# Designing an antibody Fv against a Clostridiaceae DUF1292 domain-containing protein

Target sequence: MKDKIYSFRNENGDLLSYIVKEQLSVNSNDYIIMTPEKNKSKIEVYKYNYDEDNEALELVDDEKTIKMLKTISKVM

Starting heavy (HC) and light (LC) chains, each numbered sequentially: VH: EVQLVESGGGLVQPGGSLRLSCVASGLTFDDDLISWVRQAPGKGLEWVSAIDVYTGSTYYSDSVKGRFTISRDSSMNTLYLQMDSLRVEDTAVYFCARHGGYETDDTIEIQGYLEYWGQGTLVTVSS VL: QSVVTQPPSVSAAPGQKVTISCSGGSFGSSSGFVSWYQQLPGTAPKLLIYDTSKRPSGIPDRFSGSKSGTSATLDITGLQTGDEADYYCGTFLIFSLRMVFGGGTKLTVL

Backbone model:
Amino acid sequence: MKDKIYSFRNENGDLLSYIVKEQLSVNSNDYIIMTPEKNKSKIEVYKYNYDEDNEALELVDDEKTIKMLKTISKVM
Amino acid sequence: EVQLVESGGGLVQPGGSLRLSCVASGLTFDDDLISWVRQAPGKGLEWVSAIDVYTGSTYYSDSVKGRFTISRDSSMNTLYLQMDSLRVEDTAVYFCARHGGYETDDTIEIQGYLEYWGQGTLVTVSS
Amino acid sequence: QSVVTQPPSVSAAPGQKVTISCSGGSFGSSSGFVSWYQQLPGTAPKLLIYDTSKRPSGIPDRFSGSKSGTSATLDITGLQTGDEADYYCGTFLIFSLRMVFGGGTKLTVL
């Protein structure tokens, strides 16, 4: 199975590329677990927000949320 | 030479059903993301639905969710859009379009732009 | 309903330049990719610009795209009567896998 790379440009035009490992919905919050393409050992968790045909990712660094997601995730 | 050909459009009454086909030539649908896009007469483009052909995952706009179903044929060169509970506002030319991307031995990047477009098929919903 | 805004029409004489704007929240928040499509009368749309500023093979360099903040622009120089068409910008929401199009701009070459 081939990895799916999702890329996006930030407001400065920098290309950011990630391998999406898992998507979870928990208590009406959507989370995306992914690794940077250039550092596949690093797992990052993002909260996905969708509003008015915009989507945004916010890095999750809250320890309580990370611990909760580890009990549910297949990849953390 | 890549071509996408839509078919199955026609006149149907409100509440009716219709199935559109999108047939590829010059390629097969393999690791592609394919969308249906519609355009009501005199109006702009509206994204309708997409399928990730490799995973089988499907996506729908809110305006059609629960009424339309995108699917693929086992031959991997034909996609379908099953349209149920049709409404007058579904009247449009429906285009099949393939998203651009790249592929290596180990990776696929899904990109957002629509690289190849069919010529469209007209659906008219009228009593 | 699109939150991506384009002027409904623009016009210029042959040989002149036009700029078509495309603005909305999508361009500053998620994918950042902007694409542009040309739709000649009675035809299907055709990809004109991808990744904000890149041209596919066969598109002349008098078509150019750029982005600043939440606004993208398509510049067309050396206008020809054959450029008379509708132009759409688009962006892609990479995690919901849906396209968002602008409302379209009708270009008239006078």
């Amino acid at each position: 199975m081939k990895d799916k790379i999702y890329s996006f440009r930030n407001e400065n035009g920098d290309l950011l590329s990630y391998i999406v490992k898992e998507q979870l919905s928990v208590n009406s919050n959507d989370y995306i677990i992914m690794t940077p393409e250039k550092n596949k050992s690093k797992i990052e968790v993002y909260k996905y927000n969708y509003d008015e045909d915009n989507e945004a990712l916010e890095l999750v660094d809250d320890e309580k949320t990370i611990k909760m997601l580890k009990t549910i995730s297949k990849v953390m | 030479e890549v071509q996408l050909v839509e078919s199955g459009g026609g006149l149907v009454q409100p509440g009716g059903s219709l199935r559109l086909s999108c047939v590829a030539s010059g390629l097969t649908f393999d690791d592609d993301l394919i969308s249906w896009v519609r355009q009501a007469p005199g109006k702009g483009l509206e994204w309708v639905s997409a399928i990730d052909v490799y995973t089988g995952s499907t996506y729908y706009s809110d305006s059609v969710k629960g009424r339309f179903t995108i699917s693929r044929d086992s031959s991997m060169n034909t996609l379908y859009l099953q349209m149920d509970s049709l409404r007058v506002e579904d009247t449009a030319v429906y285009f099949c379009a393939r998203h651009g991307g790249y592929e290596t031995d180990d990776t696929i990047e899904i990109q957002g732009y629509l690289e190849y477009w069919g010529q469209g098929t007209l659906v008219t919903v009228s009593s | 309903q699109s939150v991506v805004t384009q002027p409904p029409s623009v016009s210029a004489a042959p040989g002149q330049k036009v700029t078509i704007s495309c603005s909305g929240g999508s361009f500053g928040s998620s994918s950042g990719f902007v694409s542009w499509y040309q739709q000649l009368p009675g035809t299907a749309p055709k990809l004109l610009i991808y990744d904000t500023s890149k041209r596919p093979s066969g598109i002349p360099d008098r078509f150019s795209g750029s982005k600043s903040g939440t606004s993208a622009t398509l510049d067309i120089t050396g206008l020809q009567t054959g450029d008379e068409a509708d132009y759409y910008c688009g962006t892609f929401l990479i995690f919901s896998l849906r396209m968002v199009f602008g409302g379209g701009t009708k270009l008239t070459v006078l």

Nothing here was tested at the bench; all structures and binding effects are model predictions.

## 1. LC L97->R

LC L97 has no steady contact with the target. What consequence does LC L97->R have for binding?

Essentially none is predicted. The arginine hydrogen-bonds to target Y6 and lies against it, but LC F95 loses Y6 and other contacts shift, so gains and losses may cancel. The starting design remains the current lead.

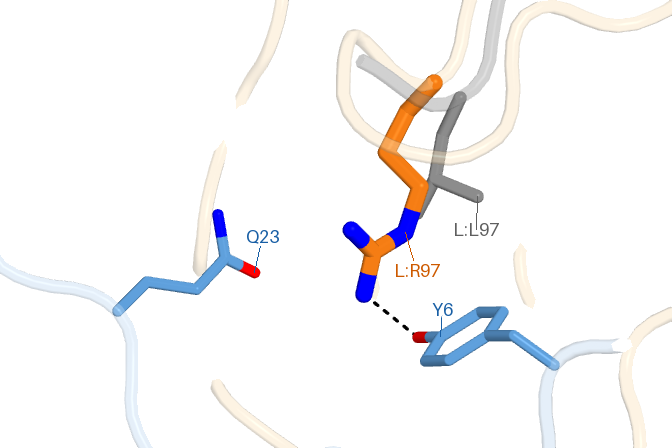
LC L97->R with target Y6 and Q23; close-ups show the old side chain gray, the new one orange and target residues blue. These views use one predicted model apiece and draw its polar contacts as dashes; a bond that most other predictions lack is treated as absent in the text.

## 2. LC S96->R

LC S96 hydrogen-bonds through its backbone to target E55. Tighter or looser binding after LC S96->R?

Tighter, the model predicts. The arginine hydrogen-bonds to target Y48 and rests on Y50, while LC R98 gains a salt bridge to target D53. A long, positive side chain plausibly suits these tyrosines and their acidic surroundings. This becomes the current lead.

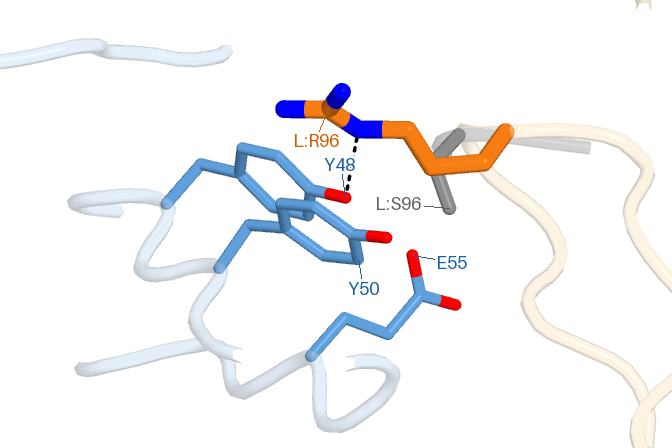
LC S96->R with target Y48, Y50 and E55.

## 3. HC T107->R + LC S29->T + LC G32->T

HC T107 rests on target I5, while LC S29 and G32 graze target R9. Are these three replacements worth making?

Not for binding, where no change is expected. HC R107 keeps I5 and adds a salt bridge to target E37, LC T29 has no steady partner, and LC T32 brushes target F8 and R9. The bridge may be too exposed to matter. None is kept.

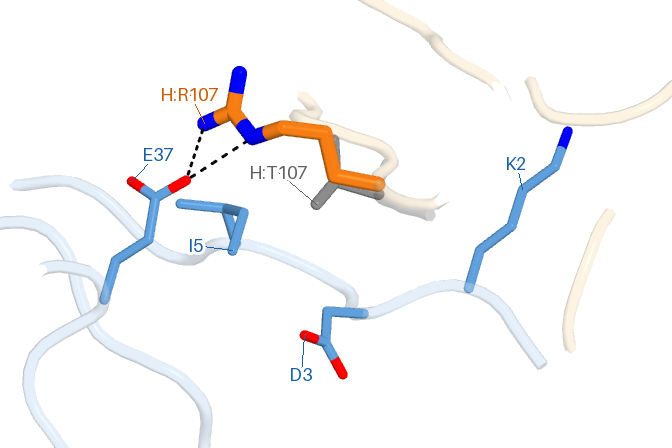
HC T107->R with target K2, D3, I5 and E37.

## 4. LC F27->I + LC G28->A + LC S30->R

LC F27 and G28 make no lasting contact; LC S30 lies against target F8 and pairs backbones with R9. What does this trio do to the strength of the complex?

Nothing notable is predicted. LC I27 and A28 stay unengaged, and LC R30 only skims target F8, R9 and N10. LC S26 gains a hydrogen bond to target N54, perhaps offsetting LC F95's loss of target M34. The current lead stands.

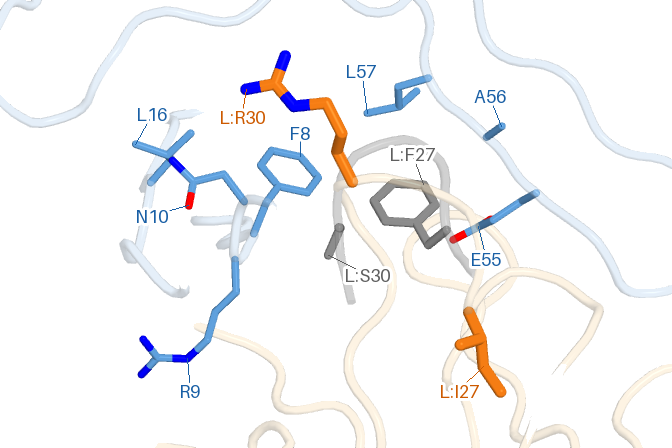
LC S30->R and LC F27->I with target F8, R9, N10 and E55.

## 5. HC I110->S + LC L93->F + LC I94->S

HC I110 pairs backbones with target I5. LC L93 touches target D53 and E55, and LC I94 touches Y6 and F8 while its backbone bonds to E55. How do these replacements affect binding?

Predicted binding becomes much weaker, and the model cannot place the antibody reliably. Trading two isoleucines for serines may remove hydrophobic support, and phenylalanine may crowd its site, but the effects cannot be separated. All are dropped.

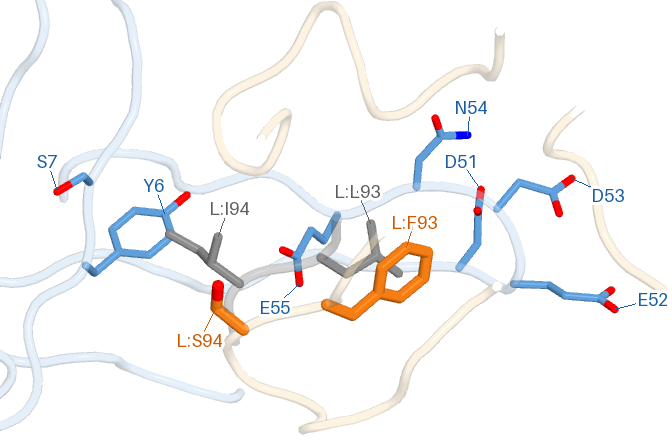
LC L93->F and LC I94->S with target Y6, D53 and E55.

## 6. HC E103->D

HC E103 forms a salt bridge with target K2. Does HC E103->D tighten or loosen binding?

Neither, really, in the prediction. Aspartate keeps the bridge, and the HC T104 backbone gains a hydrogen bond to K2. The flexible lysine can presumably reach either acid. Glutamate stays.

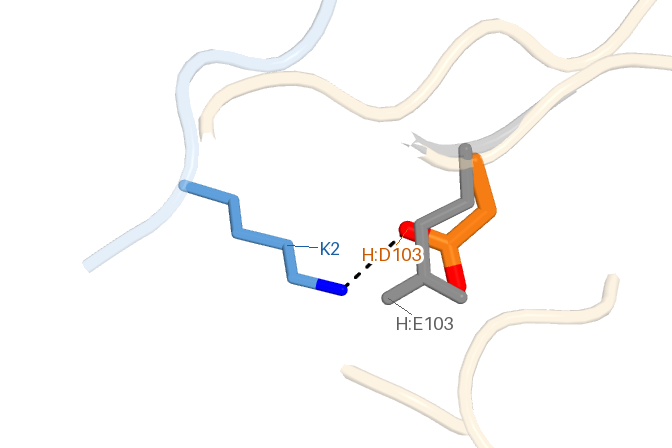
HC E103->D with target K2.

## 7. HC E103->F + LC F33->T + LC L93->E

HC E103 bridges to target K2, LC F33 covers target S7 and F8, and LC L93 meets target D53 and E55. Is this combination worth it?

Probably not; binding is predicted to fall sharply, with no dependable bound arrangement. The set removes a salt bridge, strips away an aromatic ring and puts an acid beside two target acids. Any of these could be responsible, and none is kept.

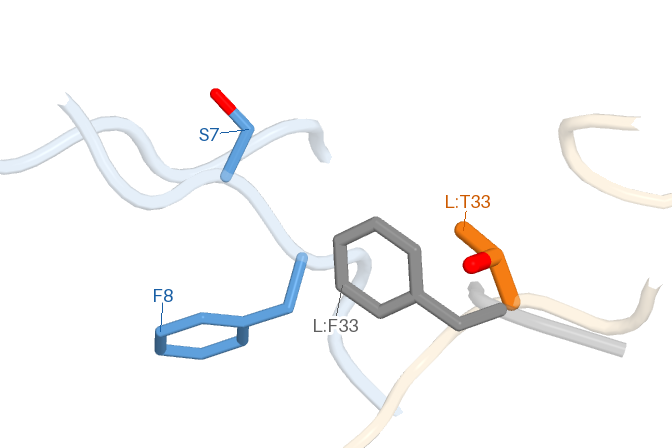
LC F33->T with target S7 and S7's neighbour F8.

## 8. HC E109->R

In the current lead, HC E109 only brushes target I5 and S7. What does HC E109->R do to the complex's strength?

The computed strength hardly moves. Arginine settles against I5 and bridges to target E37, but LC D51 loses its salt bridge to target R9, possibly an even trade. The replacement is set aside.

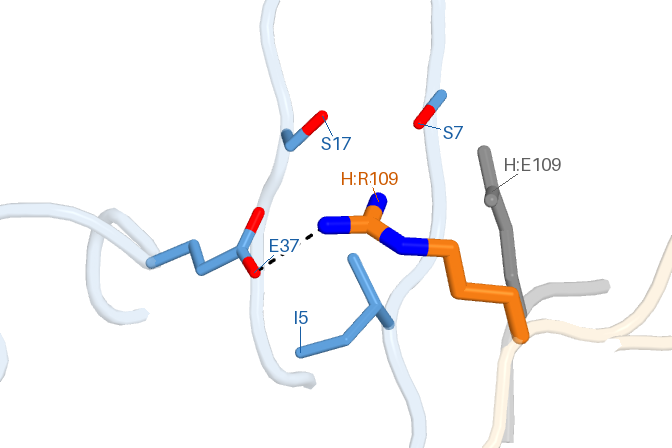
HC E109->R with target I5, S7 and E37.

## 9. LC F92->N

LC F92 makes only glancing contact with target E55. What follows for binding from LC F92->N?

Binding is predicted to become far weaker, and the docking is uncertain. So slight a contact does not explain this. The ring may instead brace the loop carrying LC residues 93 to 98. Phenylalanine stays.

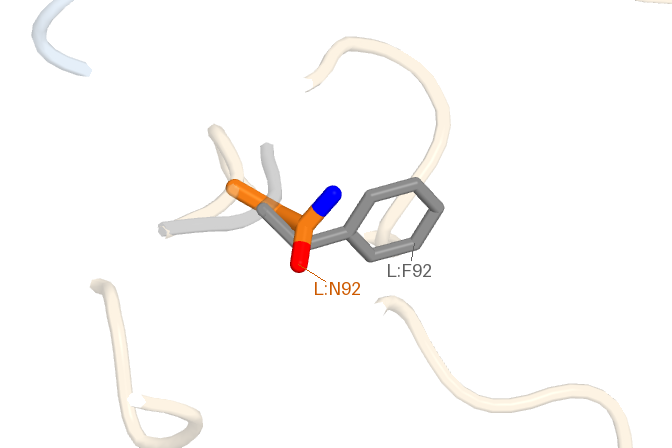
LC F92->N laid onto the earlier design's pose, with no target residue near enough to draw.

## 10. LC F95->L

LC F95 nestles among target Y6, I32, M34, Y48 and L57, with its backbone bonded to E55. Tighter or looser after LC F95->L?

Looser, according to the model, which no longer settles on a trustworthy placement. Leucine is hydrophobic too, but probably lacks the size and flat face to fill this pocket. The current lead is unchanged.

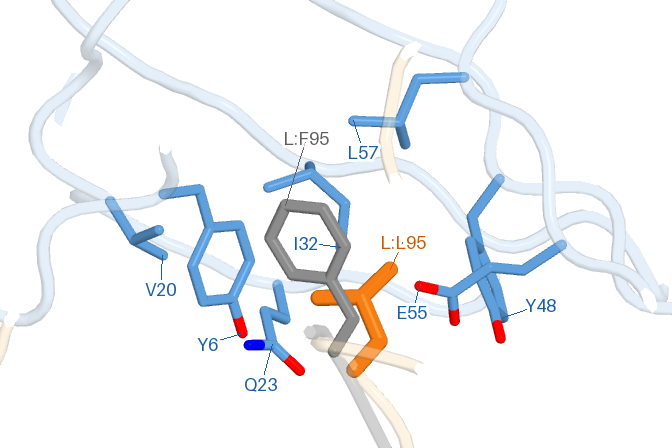
LC F95->L with target Y6, I32, Y48 and L57.

## 11. LC S31->F + LC I94->V + LC L97->Q

LC S31 pairs backbones with target R9, LC I94 contacts target Y6, F8 and E55, and LC L97 has no steady partner. Are these replacements worthwhile?

Probably, yes: a gain in binding is predicted. LC F31 lies against target F8, A56 and L57; LC V94 keeps Y6 and the backbone bond to E55; LC Q97 hydrogen-bonds to target K4. Added nonpolar contact and the new bond may both help, though neither is isolated. All three enter the current lead.

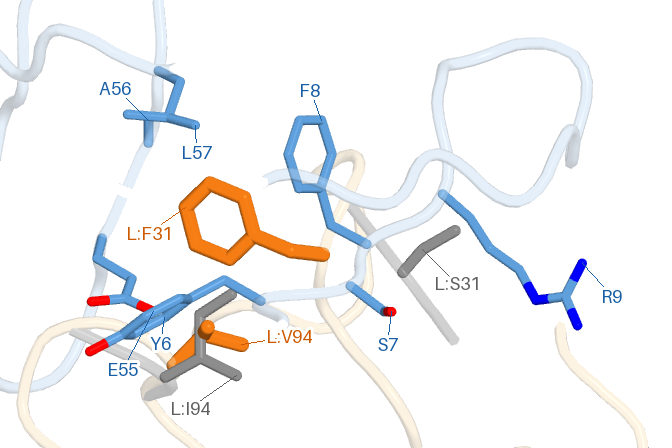
LC S31->F and LC I94->V with target Y6, F8, A56 and L57.

## 12. LC R96->H

LC R96 hydrogen-bonds to target Y48 and leans on Y50. What does LC R96->H do to the strength of the complex?

It is predicted to weaken it. Histidine keeps the bond and touches both tyrosines, so local contacts do not explain the drop, although HC Y54 loses target K2. Arginine's reach and positive charge, which serine and neutral histidine lack, may be what counts. Arginine stays.

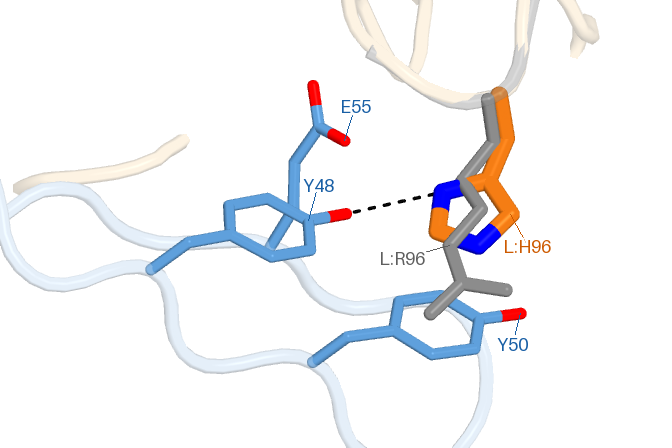
LC R96->H with target Y48, Y50 and E55.

## 13. HC D31->Y

HC D31 makes a salt bridge with target K2. What consequence does HC D31->Y have for binding?

Predicted binding becomes stronger. Tyrosine lies against K2, and the HC D105 backbone gains a hydrogen bond to that lysine. With HC E103 already supplying a countercharge, a ring along the lysine may be more useful than another acid. This becomes the current lead.

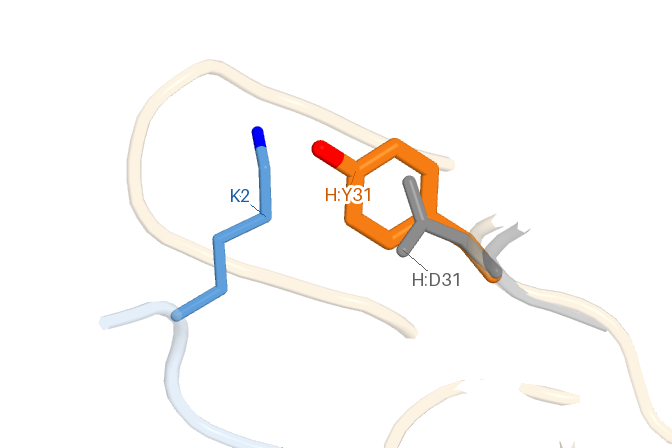
HC D31->Y with target K2.

## 14. HC T107->N

HC T107 sits against target I5. Is binding tighter or looser with HC T107->N?

Neither, as modelled. Asparagine keeps I5 and hydrogen-bonds to target E37, with small contact shifts elsewhere. As in rounds 3 and 8, reaching E37 brings no net gain, perhaps because water already satisfies this loop residue. Threonine stays.

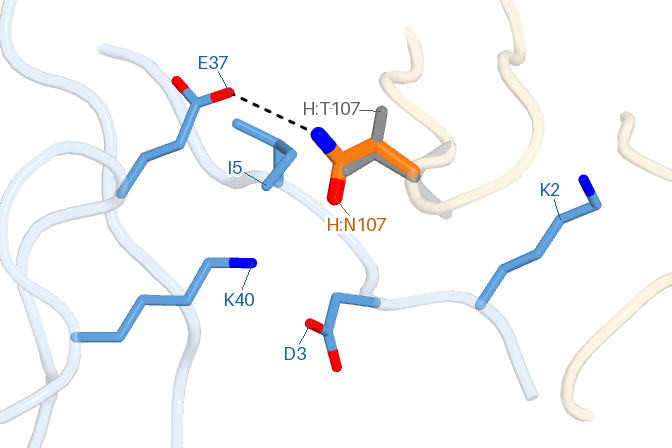
HC T107->N with target I5 and E37.

## 15. HC I108->Y

HC I108 touches target K2 and pairs backbones with D3 and I5. Is HC I108->Y worth making?

Probably so, since stronger binding is expected. Tyrosine preserves the backbone pairing and spreads across target K2, D3 and K4. Its broad ring likely covers more of this extended segment. It joins the current lead.

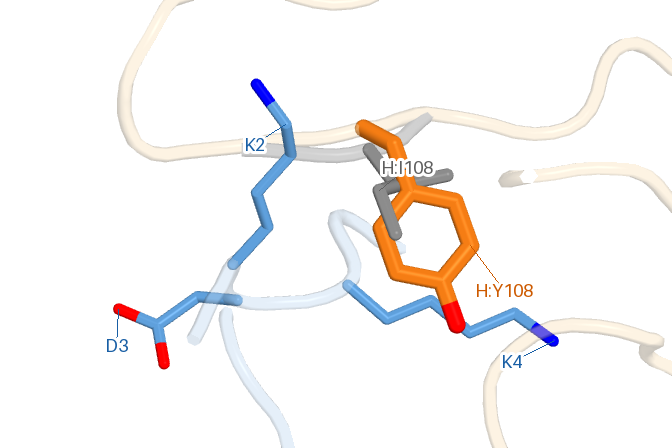
HC I108->Y with target K2, D3 and K4.

## 16. HC S57->D

HC S57 has no lasting contact with the target. What does HC S57->D do to the complex's strength?

Nothing notable, by prediction. Aspartate finds no partner either, and is probably too distant for its charge to matter. It is not kept.

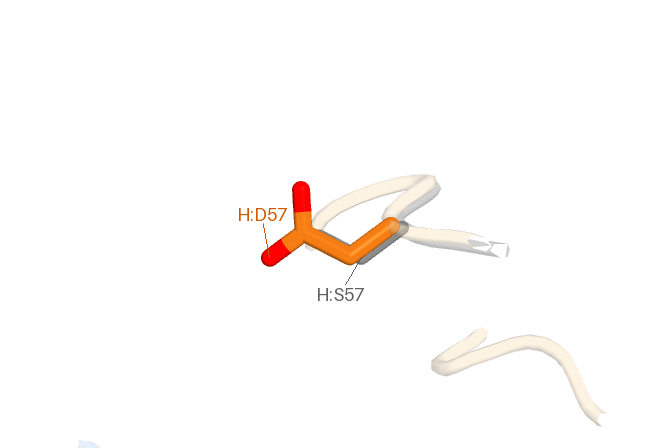
HC S57->D, with no target residue close enough to draw.

## What this target wants from a binder

The best design comes from round 15 and carries HC D31->Y + HC I108->Y + LC S31->F + LC I94->V + LC S96->R + LC L97->Q. It is predicted to bind far better than the start, with a confidently modelled interface.

Final sequences: VH: EVQLVESGGGLVQPGGSLRLSCVASGLTFDYDLISWVRQAPGKGLEWVSAIDVYTGSTYYSDSVKGRFTISRDSSMNTLYLQMDSLRVEDTAVYFCARHGGYETDDTYEIQGYLEYWGQGTLVTVSS VL: QSVVTQPPSVSAAPGQKVTISCSGGSFGSSFGFVSWYQQLPGTAPKLLIYDTSKRPSGIPDRFSGSKSGTSATLDITGLQTGDEADYYCGTFLVFRQRMVFGGGTKLTVL

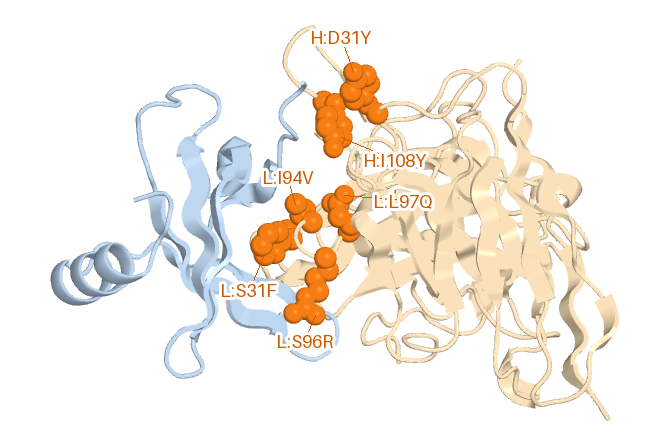
The final complex, with the target pale blue, the binder pale orange and side chains differing from the start as orange spheres.

Along the target's N-terminal segment, the predictions favor backbone pairing with D3 and I5, tyrosines at HC 31 and 108 against K2, and acids at HC 103 and 52 facing K2 and K4.

At the target's hydrophobic pocket around Y6, I32, M34, Y48 and L57, they favor phenylalanine at LC 95, with backbone bonds from LC 94 and 95 to target E55. Beside it, they prefer arginine at LC 96 for target Y48 and Y50, while LC R98 pairs with target D53. LC F31, V94 and Q97 are supported only as a group.

The predictions argue against shrinking LC F95 or replacing LC F92 with a small polar residue. They also suggest caution at LC L93, changed in both sharply weakened combinations but never alone. New bonds to target E37 offer no expected benefit.